# A nanobody against a cupin domain

The target is a cupin type-2 domain-containing protein from Alphaproteobacteria.

Target sequence: MQIFNAFETGKYSDENPSKNTSEIAEDGYVRTKIINDESCSVSVASFRDGQVREKPHYHPNAAEIYYVLEGKGVATDSHGNKKNVGPGDIIYFSAGESHNMHSAPGCDCKYYRVQAGQDRHMED

Starting nanobody, numbered sequentially: EVQLVESGGGVVQPGGSLRLSCVASRIFPYNSAMAWYRQTPGNQRDWLATILYSGKTAYADSVKGRFTVSRDNAKNTVYLQMNSLRPEDTALYYCRDEILMYWGQGTLVTVSS

In silico complex, binder last:
Amino acid sequence: MQIFNAFETGKYSDENPSKNTSEIAEDGYVRTKIINDESCSVSVASFRDGQVREKPHYHPNAAEIYYVLEGKGVATDSHGNKKNVGPGDIIYFSAGESHNMHSAPGCDCKYYRVQAGQDRHMED
Amino acid sequence: EVQLVESGGGVVQPGGSLRLSCVASRIFPYNSAMAWYRQTPGNQRDWLATILYSGKTAYADSVKGRFTVSRDNAKNTVYLQMNSLRPEDTALYYCRDEILMYWGQGTLVTVSS
Repeated sequence: MQIFNAFETGKYSDENPSKNTSEIAEDGYVRTKIINDESCSVSVASFRDGQVREKPHYHPNAAEIYYVLEGKGVATDSHGNKKNVGPGDIIYFSAGESHNMHSAPGCDCKYYRVQAGQDRHMED
Repeated sequence: EVQLVESGGGVVQPGGSLRLSCVASRIFPYNSAMAWYRQTPGNQRDWLATILYSGKTAYADSVKGRFTVSRDNAKNTVYLQMNSLRPEDTALYYCRDEILMYWGQGTLVTVSS
């Protein structure tokens, strides 16, 4: 059993800092991988000011789950339907479902992203 | 549970320089990402710069070449060196821990003749 706290790094003695990695893009997007193993990945990420980090894409053998922590986002499904999302919302994309997630115009959005299973990133 | 305290704000003439500091109440973890933002009245906070524990950085286009973010991990401190200041840089400047989602209280910078 491993326990992590997204808001209090190092709260638990079994955390391994060498497994936690942060990435930054030129526009200031930050993603931190919390769990990255054969069965799943969990990361915390944010978009700023309507940034669009990903094109519509899908994962053939993995579900993708977003949990919104802060701000306002827009989720887009395989039919092009757009839904505004906010703190406490959980967005579930099935394996094989084309999707996209980004911040609402003029807003930041911070979320957990969970991929159930490690699978290929397939662009439409 | 983490406290962030900004300092170094003040009044400066156009073309001048200031260095802001942000002191954290706890040791920075290796996944640390610390950022500077600013806010003018009636507007949302604008991102300026971010620095990772490793020293890797990113800047908003509006401040590239004039502002430099740096950090001293031994002192739990992040800095923003602001050069060639303009009246439009007048704002309340905030430090933020991007991982833990904590804000500082802000330090005021006024650029005027």

All structures and changes in binding described here are computed predictions, not measurements.

## CDR2 and the middle of CDR3

The first substitution is T50S, in CDR2, where the binder's Thr50 packs against target Ile24. The variant is predicted to bind about as tightly as before, and the starting sequence remains the working design. Serine only grazes Ile24, so threonine's extra methyl group probably contributes little.

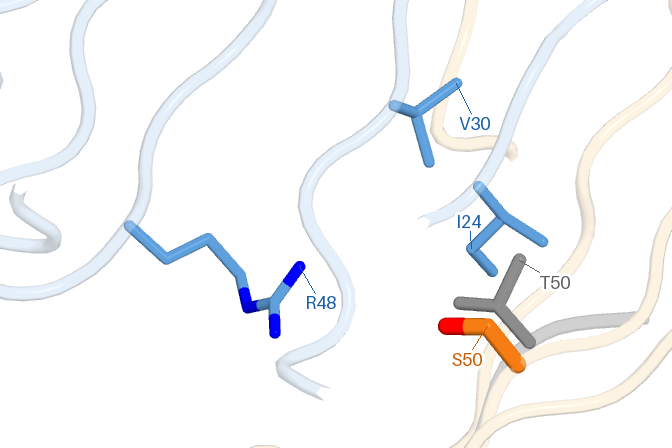
T50S beside target Ile24, Val30 and Arg48, with the old side chain gray, the new one orange and target residues blue. The close-ups each come from a single predicted structure, whose polar contacts are dashed; some don't hold up in repeat predictions, and the text doesn't count them.

R96N+E98Y+I99W alters CDR3. Arg96 has no steady contact, Glu98 forms a salt bridge with target Arg48, and Ile99 brushes target Ala6, Ser22, Val30 and Thr32. Introducing these substitutions lowers predicted affinity. No reliable pose emerges; losing the charge pair and adding bulky rings are both possible causes.

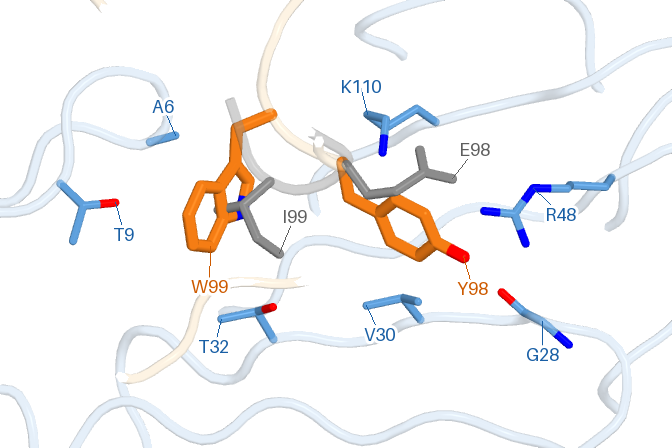
E98Y and I99W, laid onto the earlier pose, near target Ala6, Val30, Thr32, Arg48 and Lys110.

L52P replaces a CDR2 leucine lying against target strand residues Ser22, Glu23 and Ile24. Incorporating it is expected to reduce affinity. The binder's placement becomes uncertain, perhaps because proline has less reach and constrains the backbone.

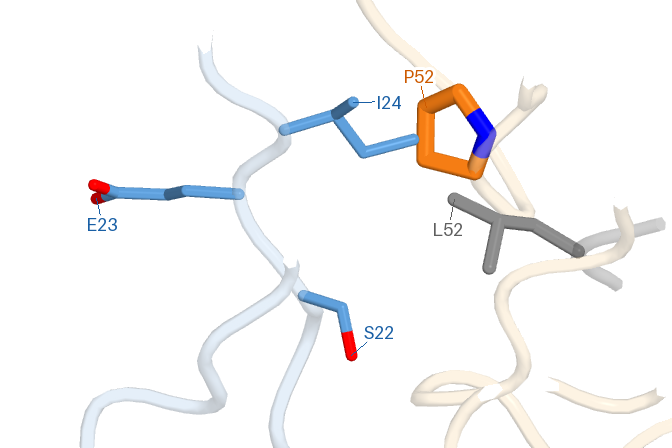
L52P beside target Ser22, Glu23 and Ile24.

L52D+K56L changes that leucine together with Lys56, which also packs on target Ile24. If the pair is introduced, modelled binding weakens, and no dependable pose is found. A carboxylate may be a poor neighbour for hydrophobic Ile24 and acidic Glu23, although K56L could also contribute.

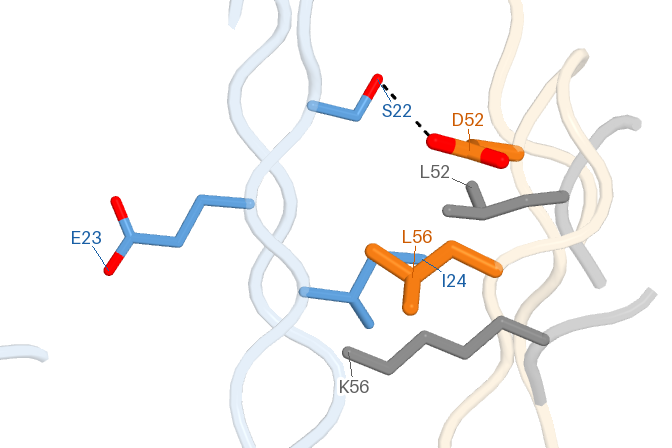
L52D and K56L beside target Ser22, Glu23 and Ile24.

N31R+K56V+I99S spans all three CDRs. In CDR1, Asn31 packs on target Asn20 and Thr32, and its backbone hydrogen-bonds to target Ser22; Lys56 and Ile99 sit as described above. This sequence is predicted to bind more loosely. Without a credible pose, the contacts cannot show which substitution is responsible.

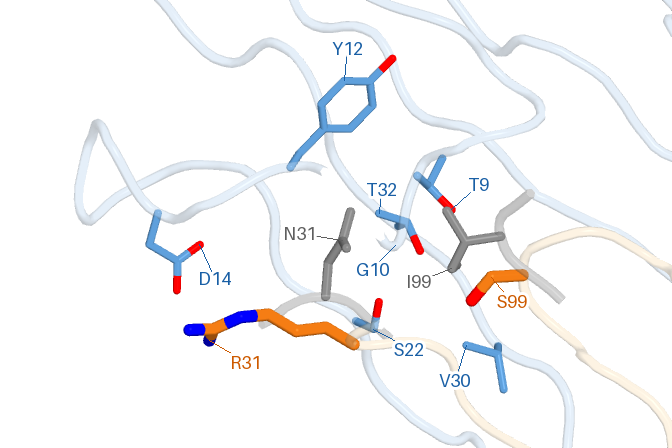
N31R and I99S near target Thr9, Tyr12, Ser22, Val30 and Thr32.

L52I+D97S exchanges the leucine on the target's Ser22–Ile24 stretch for its isomer and replaces a CDR3 aspartate with no steady partner. Introducing the pair raises predicted affinity, and this becomes the working design. Ile52 keeps target Ser22 and Ile24, while Ser97 packs on target Phe7.

The pose also shifts. The binder's Glu98 gains packing on target Val30, a hydrogen bond to target Ser46 and a salt bridge to target Lys110, while Ala33, Trp47 and Met101 give up some packing. Better seating of Glu98 plausibly explains the gain, but neither substitution can be credited alone.

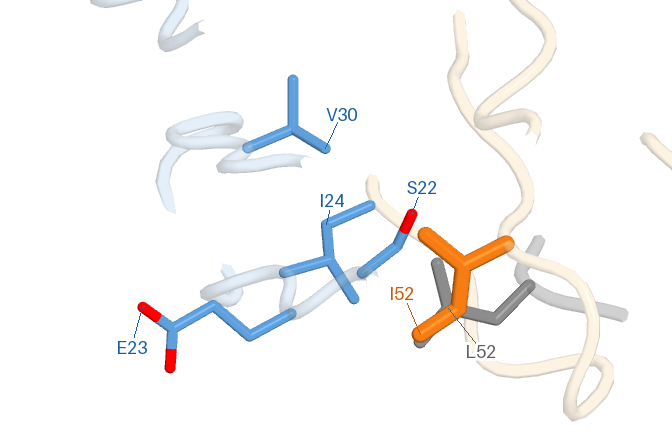
L52I beside target Ser22, Glu23, Ile24 and Val30.

## CDR1 and the CDR3 stretch near target Phe7

The next variant is Y30G+N31T+S97K. In the working design, Tyr30 has no steady contact, Asn31 hydrogen-bonds to target Ala6, Tyr12 and Ser22, and Ser97 rests on target Phe7. Incorporating these changes should reduce affinity, according to the prediction. Gly30 has no partner, Thr31 trades the hydrogen bonds for packing on target Pro17, and Lys97 merely skims target Thr9. Glu98 also loses its bond to target Ser46, so weakened polar anchoring is a likely cause.

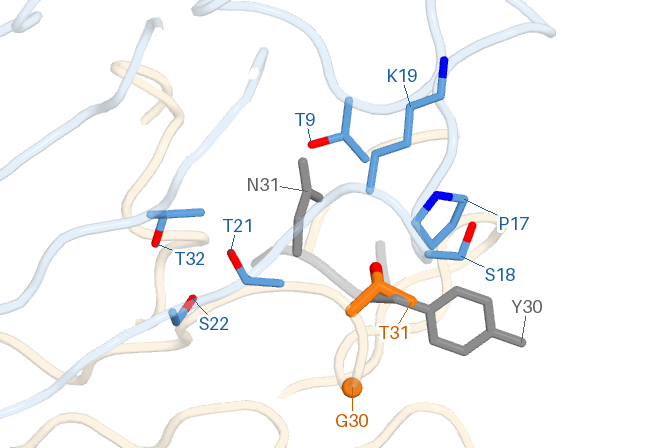
Y30G and N31T near target Thr9, Pro17, Ser18, Ser22 and Thr32.

S97D+L100R replaces two CDR3 residues that pack on target Phe7. With both introduced, binding is expected to weaken. Arg100 keeps that packing and hydrogen-bonds to the Phe7 backbone and target Thr9, but Asp97 has no steady contact. The pose shifts, Glu98 loses target Val30 and Ser46, and Ile99 leaves target Val44. The new hydrogen bonds apparently do not make up for these losses.

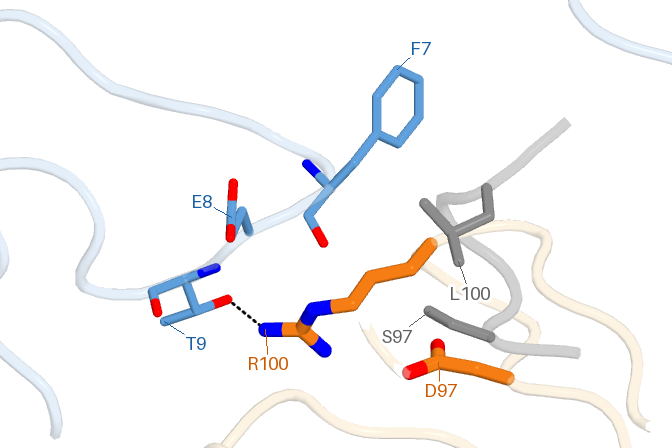
S97D and L100R beside target Phe7, Glu8 and Thr9.

N31Y+S97E again changes the hydrogen-bonding asparagine and the serine on target Phe7. The resulting sequence binds more loosely in the model. Tyr31 packs on target Thr9 and Thr32, with backbone hydrogen bonds to target Ser22 and Thr32. Glu97 finds no partner, Lys56 leaves target Ile24, and Glu98 loses target Val30 and Ser46. Every design so far with a charge at 97 lacks the Ser46 bond, suggesting that a small neutral residue helps seat CDR3, though position 97 never changes alone.

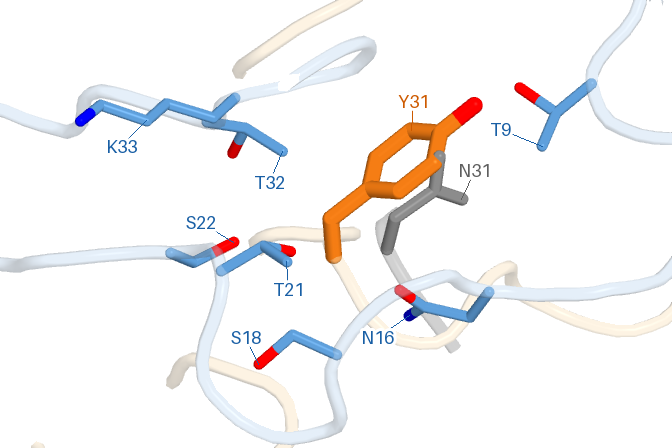
N31Y near target Thr9, Thr21, Ser22, Thr32 and Lys33.

P29I replaces a CDR1 proline packed against target Phe7 and Glu8. Introducing it sharply lowers predicted affinity and leaves no trustworthy pose. Isoleucine is also hydrophobic, so proline probably matters for the shape it gives the loop.

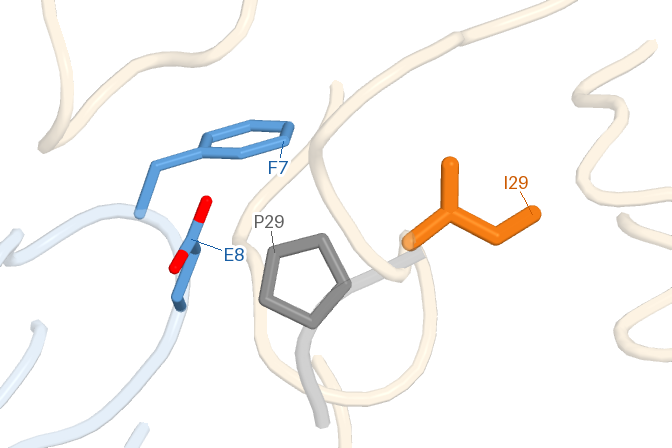
P29I, laid onto the earlier pose, beside target Phe7 and Glu8.

E98S+I99Y changes the middle of CDR3. Glu98 pairs with target Arg48 and Lys110 and contacts target Ser46 and Val30, while Ile99 packs on target Ala6, Phe7, Thr32 and Val44. Incorporating the pair is predicted to reduce affinity greatly, and the pose is unresolved. Serine cannot form the salt bridges and tyrosine may crowd its neighbours; either could account for the loss.

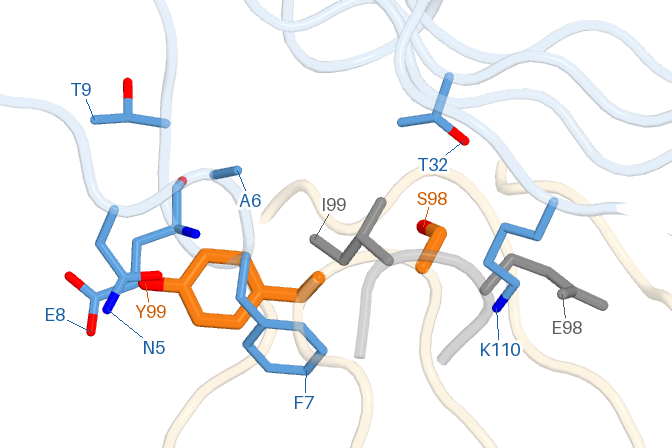
E98S and I99Y, laid onto the earlier pose, near target Ala6, Phe7, Thr32 and Lys110.

## CDR1 and the far end of CDR3

I27R+Y30N+M34I changes three CDR1 residues, none in steady contact with the target. If they are introduced, predicted binding improves, and the variant becomes the working design. Asn30 packs on target loop residue Pro17 and hydrogen-bonds to its backbone, while Arg27 and Ile34 make no steady contact. The new bond may help, but so may indirect effects on loop shape.

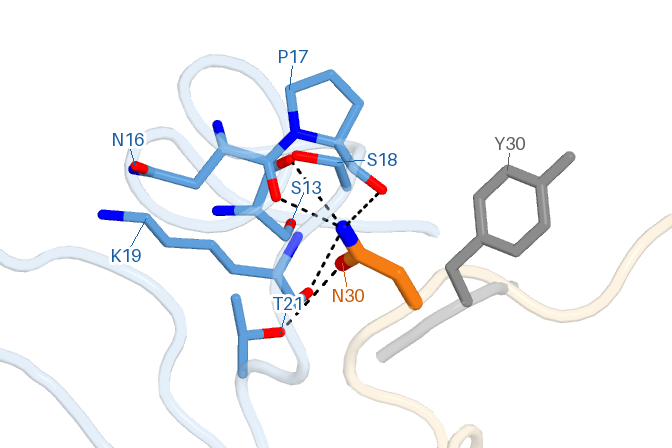
Y30N near target Asn16, Pro17, Ser18 and Thr21.

M101I replaces a CDR3 methionine that packs on target Leu69 and Glu70. The sequence containing it is predicted to bind more tightly and is carried forward. Ile101 packs on target Phe7, Glu70 and Lys110 and forms a backbone-to-backbone hydrogen bond with target Ala6. Beta-branched residues favor an extended backbone, which may position the chain for that bond.

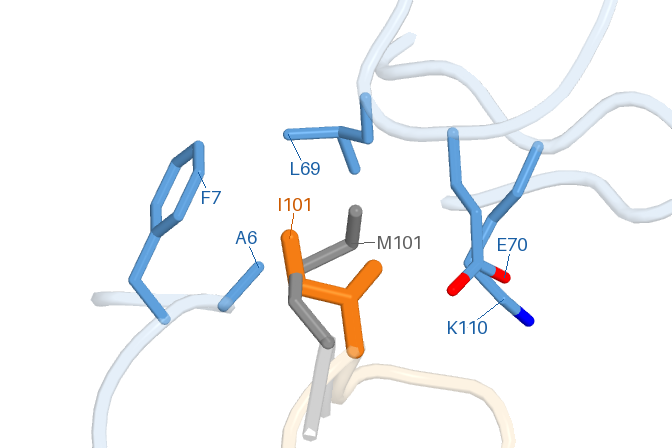
M101I among target Ala6, Phe7, Leu69, Glu70 and Lys110.

N31Q+E98D+I101W lengthens Asn31, shortens the salt-bridging Glu98 and enlarges Ile101 beside target Phe7. Asn31 now packs on target Asn20, Thr21 and Thr32 and hydrogen-bonds to target Ser22 and the backbone of target Lys33. Introducing the set lowers predicted affinity steeply, with no convincing pose. The amide and the acid are both retained, so side-chain reach or the tryptophan's bulk may be the problem.

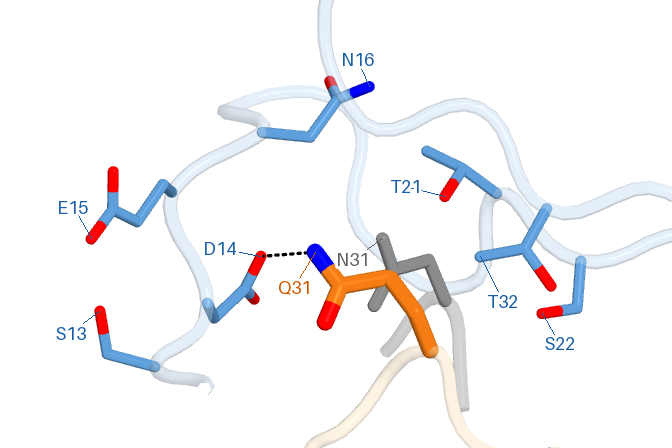
N31Q near target Asp14, Asn16, Thr21, Ser22 and Thr32.

S32I+Y102I changes a CDR1 serine that grazes target Tyr12 and Ser22 and a CDR3 tyrosine packed on target Thr9. Incorporating them reduces computed affinity. Ile32 gains no contact, and Ile102 packs on target Phe7 instead. The binder's Arg26 loses its salt bridge to target Asp14, Asn31 loses target Thr32 and Lys33, and Glu1 approaches the like-charged target Glu8. These changes probably outweigh new packing by the binder's Val2.

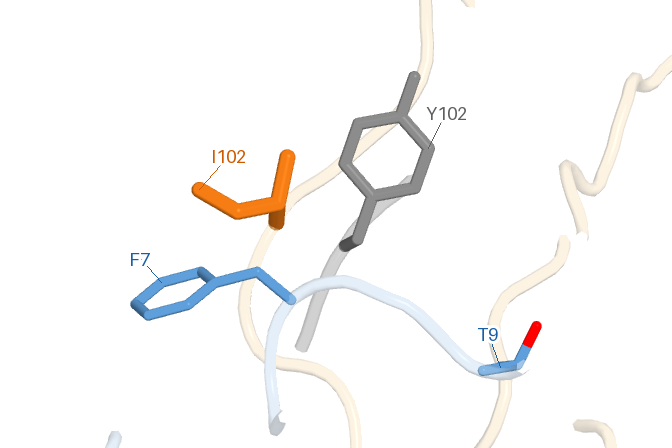
Y102I beside target Phe7 and Thr9.

## Polar contacts across the loops

N30D+R96E+I101L adds two acids and exchanges Ile101, on target Phe7, for leucine. In the working design, Asn30 only lightly touches target Pro17 and nearby loop residues, while Arg96 forms a salt bridge with target Glu70 and lies close to target Lys110. If these substitutions are introduced, binding is expected to weaken markedly. No pose is reliable; repulsion between Glu96 and target Glu70 is one candidate cause, and loss of beta-branching at 101 is another.

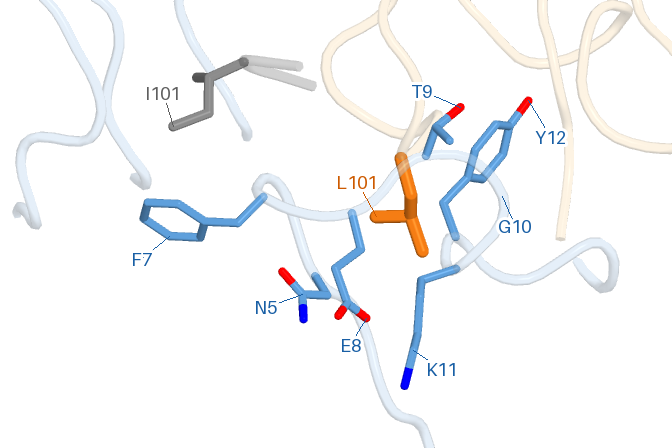
I101L, laid onto the earlier pose, near target Asn5, Phe7, Thr9 and Tyr12.

P29R+N31D+T50Q replaces the proline now resting on target Tyr12, the asparagine bonded to target Ser22 and Lys33, and the threonine on target Ile24. This sequence is predicted to bind far more loosely and has no settled pose. Given the result for P29I, losing the proline may be enough to explain this.

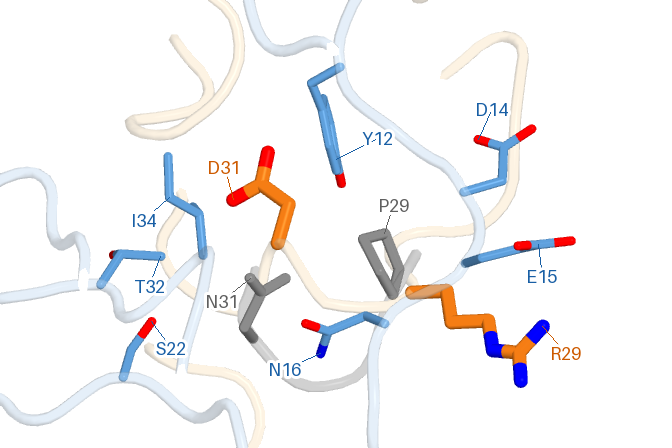
P29R and N31D, laid onto the earlier pose, near target Tyr12, Asp14, Ser22 and Thr32.

N30Y+S54D restores tyrosine in place of the asparagine that brushes target Pro17 and changes a CDR2 serine with no steady contact. Introducing the pair lowers predicted affinity. Tyr30 packs on Pro17, Asp54 has no partner, and the binder's Arg26 loses its salt bridge to target Asp14. The larger ring may disturb CDR1, but the added acid cannot be ruled out.

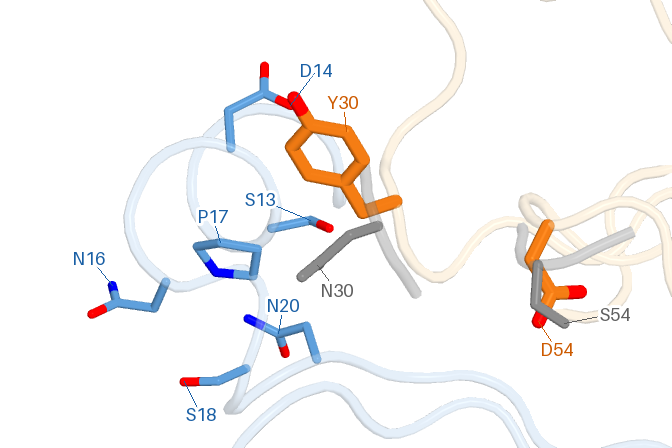
N30Y and S54D, with target Asp14, Asn16, Pro17, Ser18 and Asn20.

## The whole interface

The best design carries I27R+Y30N+M34I+L52I+D97S+M101I. It is predicted to bind far better than the starting nanobody, with moderate confidence in the modelled interface.

Final sequence: EVQLVESGGGVVQPGGSLRLSCVASRRFPNNSAIAWYRQTPGNQRDWLATIIYSGKTAYADSVKGRFTVSRDNAKNTVYLQMNSLRPEDTALYYCRSEILIYWGQGTLVTVSS

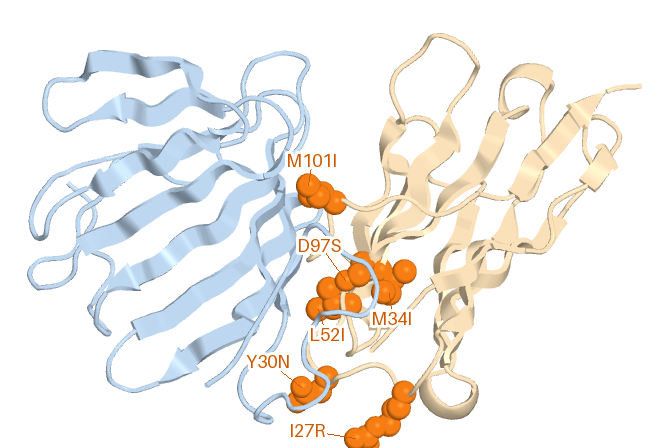
The final complex, with the target pale blue, the binder pale orange and side chains that differ from the start as orange spheres.

In CDR3, the predictions favor glutamate at 98, reaching target Arg48, Lys110 and Ser46, flanked by a small neutral residue at 97 and an aliphatic one at 99 against target Thr32 and Val44. They also favor arginine at 96 opposite target Glu70 and isoleucine at 101 beside target Ala6 and Phe7.

In CDR1, the favored arrangement has Arg26 paired with target Asp14, proline at 29 and asparagines at 30 and 31. In CDR2, it has an aliphatic residue at 52 against target Ile24, with either threonine or serine at 50.

The predictions argue against replacing Pro29 or putting proline at 52. With less certainty, since these changes come only in combinations, they also disfavor an acid at 52 or 96, a charge at 97, large aromatic rings at 99 or 101, and any replacement of Asn31 or Glu98.